# Varying a nanobody against a GNAT family acetyltransferase

An arginine stands out on a strand of the target, a GNAT family acetyltransferase from the Terrabacteria group. The site around it mixes hydrophobic and charged residues from strand, helix and loop.

Target sequence: MHTIAVSACLLGVPCRYDGGSKPNEEVIRFLERHECEVIRICPEVMGGLSIPHPANEIQVREGKRVVCDIEGNDNTDAFEKGARIACERACEKGCTHAILKAKSPSCGVGKIYDGTFSGTLIPGDGVAADLLRTQGIALATEETFKDLFGSDFELDQ

Starting nanobody: EVQLLESGGGEVQPGGSLRLSCAASGFTVSDYYMSWYRQAPGKQREWVSTIYADGSTSYAESVKGRFTISRDNAKNTLYLQMSSLRAEDTAVYYCARSSLGNLFETFRMKPVWGQGTLVTVKP

Every structure here is computed, and each effect on binding comes from a calculated interface score rather than an experiment. Residues are numbered sequentially along each chain, not by an antibody scheme. Each step changes the template, meaning the best binder so far, and is compared with it.

## Step 1: F104P and M109R

Problem: The starting design has no reliable pose, so its contacts are unknown. What happens when Phe104 and Met109, in its CDR3 loop, become proline and arginine?

Solution: The variant is predicted to bind worse and is dropped. It also lacks a reliable pose, so no contacts explain the result.

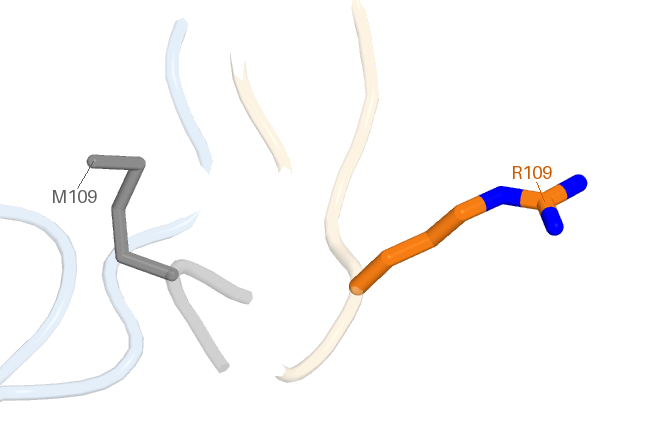
M109R, with the old binder laid onto the new pose, the old side chain gray and the new one orange; target residues, blue elsewhere, are too distant to draw. Throughout, dashed lines are the polar contacts of just the one model drawn; a bond that most other predictions lack is treated as absent in the text.

## Step 2: T50V and K110Y

Problem: What if Thr50 in CDR2 trades its hydroxyl for a methyl group, while Lys110 in CDR3 becomes aromatic?

Solution: The modelled interaction gets weaker, and the template stays. With neither design placed convincingly, the cause is unclear.

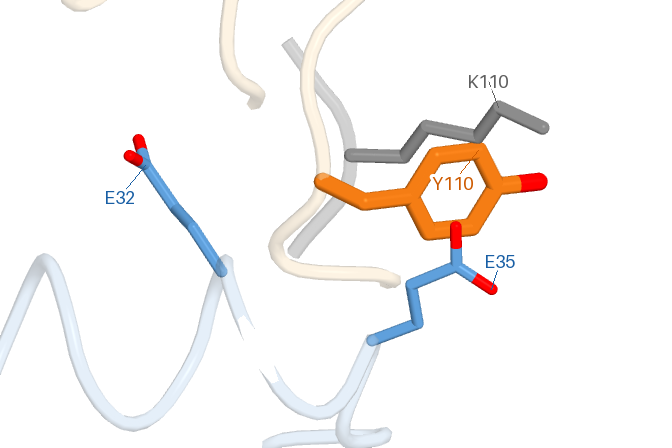
K110Y with target Glu32 and Glu35.

## Step 3: Y33I and E105R

Problem: How does the binder fare with isoleucine for Tyr33 in CDR1 and a charge reversal at Glu105 in CDR3?

Solution: It is inferior by the score, so neither change is kept. Its position is too uncertain to suggest why.

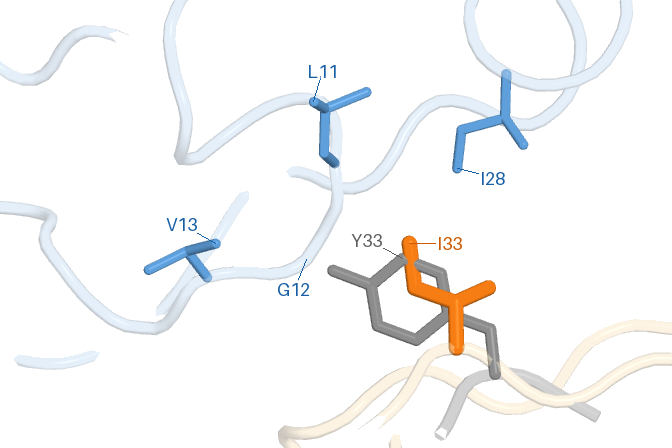
Y33I with target Leu11, Gly12, Val13 and Ile28.

## Step 4: G101E and F107M

Problem: In CDR3, flexible Gly101 gains an acidic side chain and Phe107 becomes methionine. What follows?

Solution: Predicted binding is worse, again without a dependable structure to interpret. Both changes are discarded.

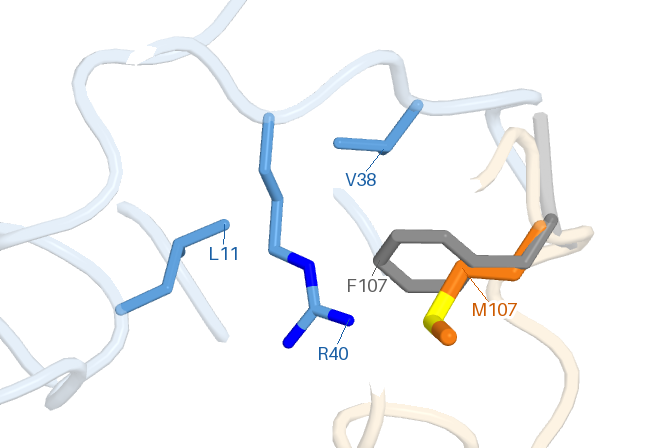
F107M with target Leu11, Val38 and Arg40.

## Step 5: Y52H and R108Q

Problem: What comes of a smaller ring at Tyr52 in CDR2, together with neutral glutamine for Arg108 in CDR3?

Solution: The pair weakens the modelled interaction and leaves the pose unresolved. The starting design remains the template.

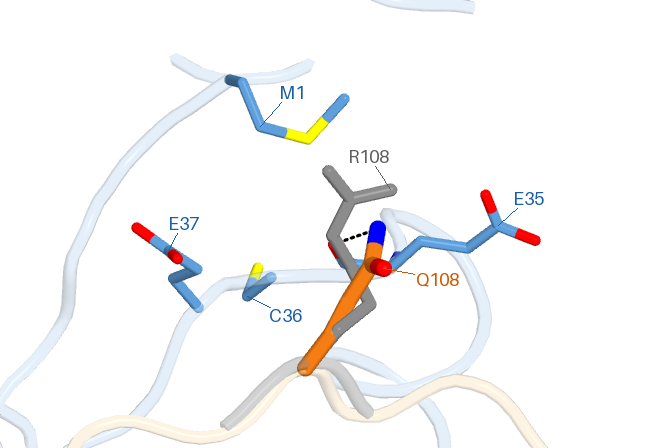
R108Q with target Met1, Glu35, Cys36 and Glu37.

## Step 6: F104S

Problem: What if Phe104 in CDR3, its contacts unknown, is alone replaced by small, polar serine?

Solution: This variant is predicted to bind far better and becomes the template. It has a well-defined pose, in which the Ser104 backbone hydrogen-bonds to target Arg40. Since that bond uses the main chain, the benefit may come from removing a ring that hinders the loop's fit. Proline also removes the ring in step 1, but it constrains the backbone and comes with another change.

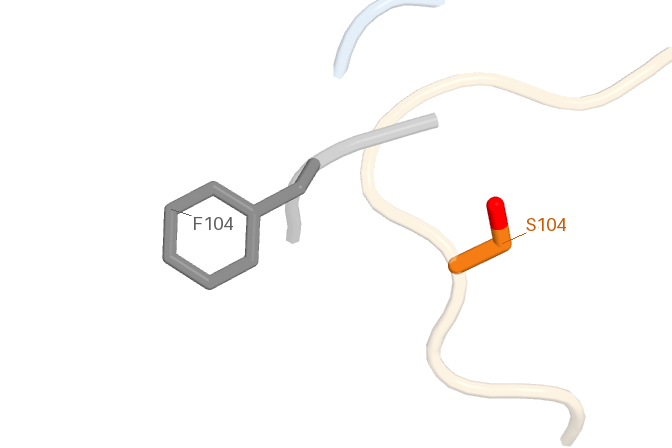
F104S, with the old binder laid onto the new pose and no target residue near enough to draw.

## Step 7: M109L

Problem: Met109 in CDR3 nestles against target Leu31, Glu32 and Val38, and shares a main-chain hydrogen bond with target Cys36. How does leucine compare?

Solution: The modelled interaction gets much weaker, and methionine stays. The binder can no longer be placed reliably. Both residues are hydrophobic, so shape probably matters: branched leucine may not fit where slender methionine does.

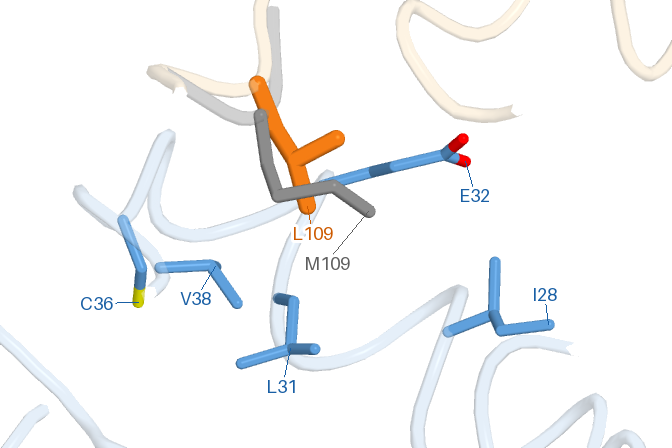
M109L with target Ile28, Leu31, Glu32, Cys36 and Val38.

## Step 8: L103Y and P111L

Problem: In CDR3, the Leu103 backbone hydrogen-bonds to target Arg40, and Pro111 rests on target Glu32. What do tyrosine and leucine do in their places?

Solution: The pair is superior by the score and is carried forward. Tyr103 only grazes Arg40, Leu111 still meets Glu32, and binder Glu105 loses its packing against target Arg89. These contacts do not explain the gain, and neither change can be credited alone.

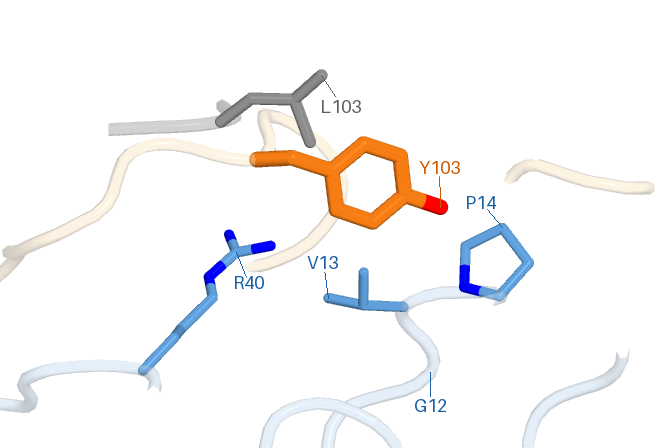
L103Y with target Gly12, Val13, Pro14 and Arg40.

## Step 9: Y33W

Problem: Tyr33 in CDR1 hydrogen-bonds to the backbone of target Leu11. What is the effect of a larger aromatic residue?

Solution: It is predicted to bind far worse, so tyrosine is retained. Trp33 lies against target Leu11, Gly12 and Ile28 but lacks the hydrogen bond. Although binder Glu105 gains contact with target Ile39, binder Trp47 and Tyr52 lose their packing against target Arg29 and Pro23, respectively, and binder Thr50 loses its bond to target Glu25. The bulkier ring probably shifts this face of the nanobody.

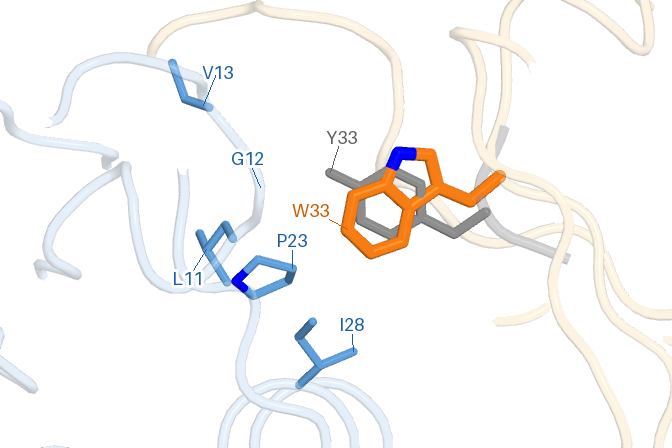
Y33W with target Leu11, Gly12, Val13, Pro23 and Ile28.

## Step 10: Y33V and T106W

Problem: Binder Tyr33 bonds to target Leu11, while Thr106 in CDR3 touches target Glu37. What if the tyrosine shrinks to valine and the threonine grows to tryptophan?

Solution: The result is far inferior by the score and is set aside. No trustworthy pose remains. Losing the tyrosine's hydrogen bond, crowding the target strand, or both could be responsible.

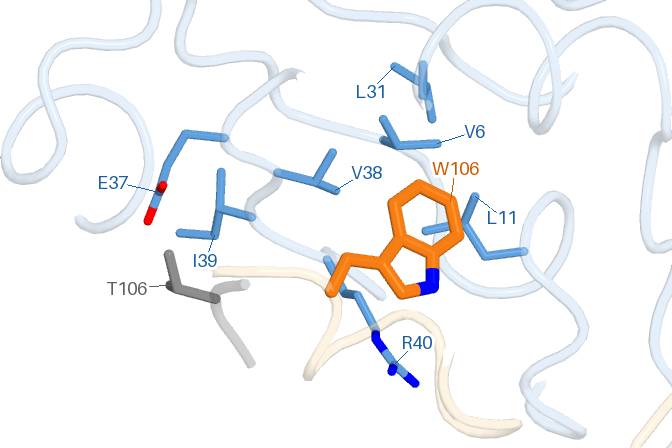
T106W, with the variant laid onto the earlier design's pose, among target residues including Glu37, Val38, Ile39 and Arg40.

## Step 11: E105D

Problem: Glu105 in CDR3 pairs its backbone with that of target Arg40 and forms a salt bridge with target Arg89. Does a shorter acid make a difference?

Solution: Predicted binding is about the same, and the template keeps glutamate. Asp105 makes both interactions, which suggests that either length can reach the flexible arginine.

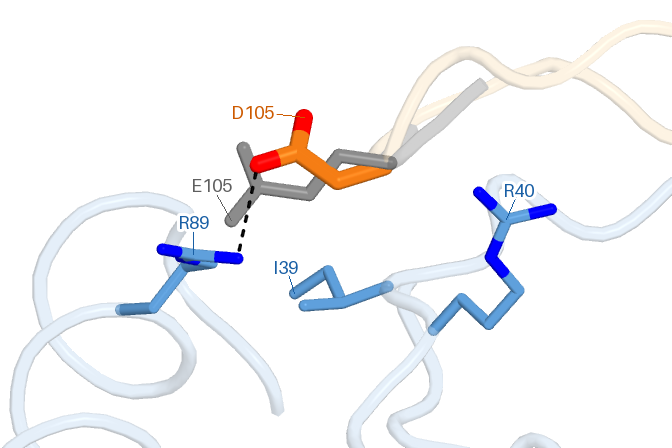
E105D with target Ile39, Arg40 and Arg89.

## Step 12: M109R

Problem: Binder Met109 sits among target Leu31, Glu32 and Val38. What does arginine do here as the only change?

Solution: The modelled interaction becomes far weaker, and the change is rejected. The pose turns uncertain. Despite the nearby glutamate, this largely hydrophobic spot seems to suit a charged group no more than it suits branched leucine.

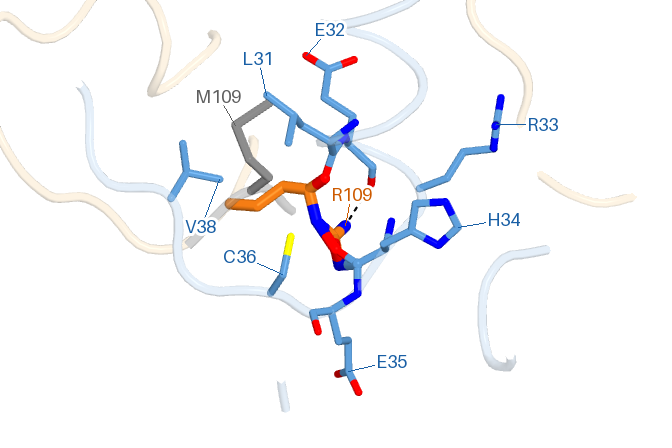
M109R with target residues including Leu31, Glu32, Cys36 and Val38.

## Step 13: L100V and F107I

Problem: In CDR3, Leu100 touches target Leu11 and Ile28. Phe107 leans on target Val38 and Arg40, and pairs its backbone with Val38. What if both binder side chains are trimmed?

Solution: The score is essentially unchanged, so the template stands. Val100 keeps only Leu11, while Ile107 keeps the backbone bond and the Arg40 contact. Binder Tyr33 gains packing with target Pro23 and Ile28, as does binder Met109 with target Cys36, while binder Arg108 loses packing with target Glu35. Gains and losses may cancel.

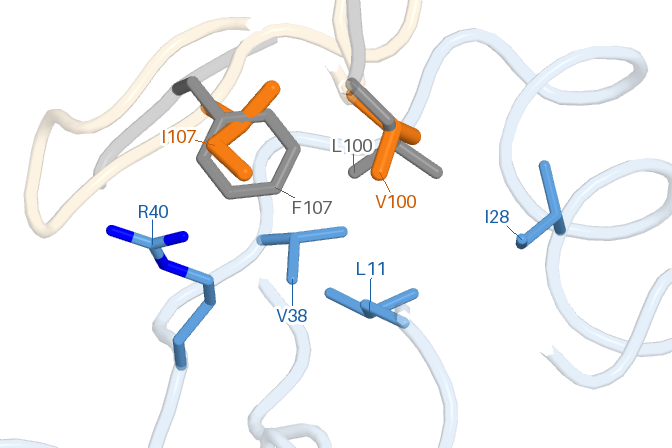
F107I and L100V with target Leu11, Ile28, Val38 and Arg40.

## Step 14: Y52W and E105L

Problem: Tyr52 in CDR2 contacts target Pro23 and Glu25, hydrogen-bonding to the latter. Binder Glu105 has its backbone bond to target Arg40 and its salt bridge to target Arg89. How do more hydrophobic replacements fare?

Solution: The variant is predicted to bind much worse and is not kept. Trp52 preserves the tyrosine's contacts and adds target Ile28, while a bond to Glu25 passes from binder Thr50 to Ser58. Leu105 keeps the backbone bond and rests against Arg40, but cannot form the salt bridge. That loss is a plausible cause, though the tryptophan may contribute.

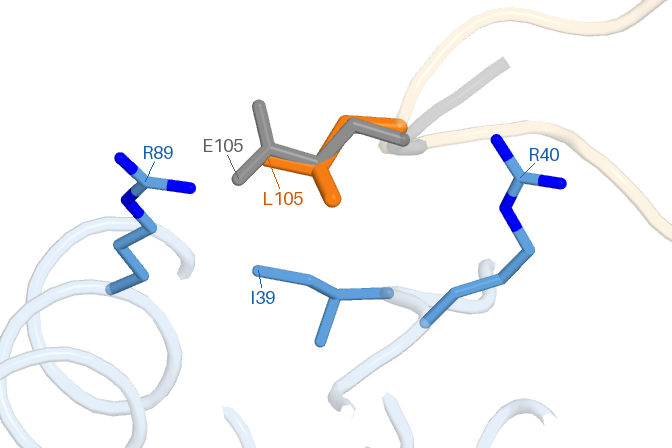
E105L with target Ile39, Arg40 and Arg89.

## Step 15: S58D and F107I

Problem: Ser58 in CDR2 just brushes target Glu25, and binder Phe107 lies against target Val38 and Arg40. What happens with aspartate and isoleucine there?

Solution: The modelled interaction gets stronger, and both changes are adopted. Asp58 still hardly meets Glu25, and Ile107 retains only the backbone bond to Val38. Binder Tyr33 and Met109 gain packing with target Ile28 and Cys36, respectively, while binder Thr50 loses its bond to Glu25. The contacts offer no clear explanation. F107I also appears in the neutral step 13, but neither change is tested alone.

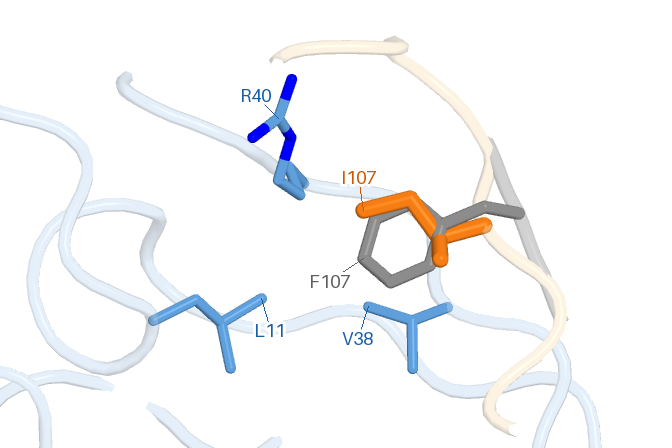
F107I with target Leu11, Val38 and Arg40.

## The resulting design

The best design overall comes from step 15 and carries S58D, L103Y, F104S, F107I and P111L. It is predicted to bind far better than the start, and its interface is modelled with confidence.

Final sequence: EVQLLESGGGEVQPGGSLRLSCAASGFTVSDYYMSWYRQAPGKQREWVSTIYADGSTDYAESVKGRFTISRDNAKNTLYLQMSSLRAEDTAVYYCARSSLGNYSETIRMKLVWGQGTLVTVKP

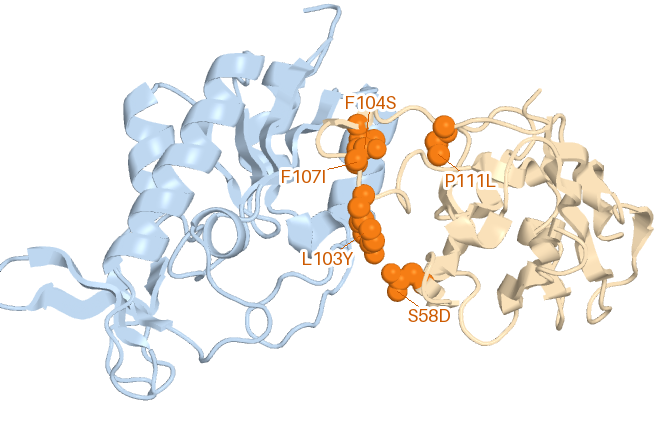
The whole final complex, with the target pale blue, the binder pale orange and side chains that differ from the start as orange spheres.

## What does this target want from a binder?

The predictions favor a CDR3 that runs along the target's strand, with binder positions 105, 107 and 109 bonded backbone to backbone with target Arg40, Val38 and Cys36. On that loop they favor small serine at 104, an acid of either length at 105 facing target Arg89, and methionine at 109. Position 107 accepts phenylalanine or isoleucine in the combinations tried. Binder Arg108 and Lys110 form salt bridges with target Glu35, though neither is tested alone.

Outside CDR3, the models favor binder Tyr33 for its bond to the backbone of target Leu11, with binder Trp47 and Tyr52 covering target Glu25, Arg29 and Pro23. The binder's Tyr103 with Leu111, and Asp58 with Ile107, are supported only as pairs.

The predictions argue against phenylalanine at 104, leucine or arginine at 109, and tryptophan at 33. They also disfavor Y33V combined with T106W, and Y52W combined with the loss of the acid at 105.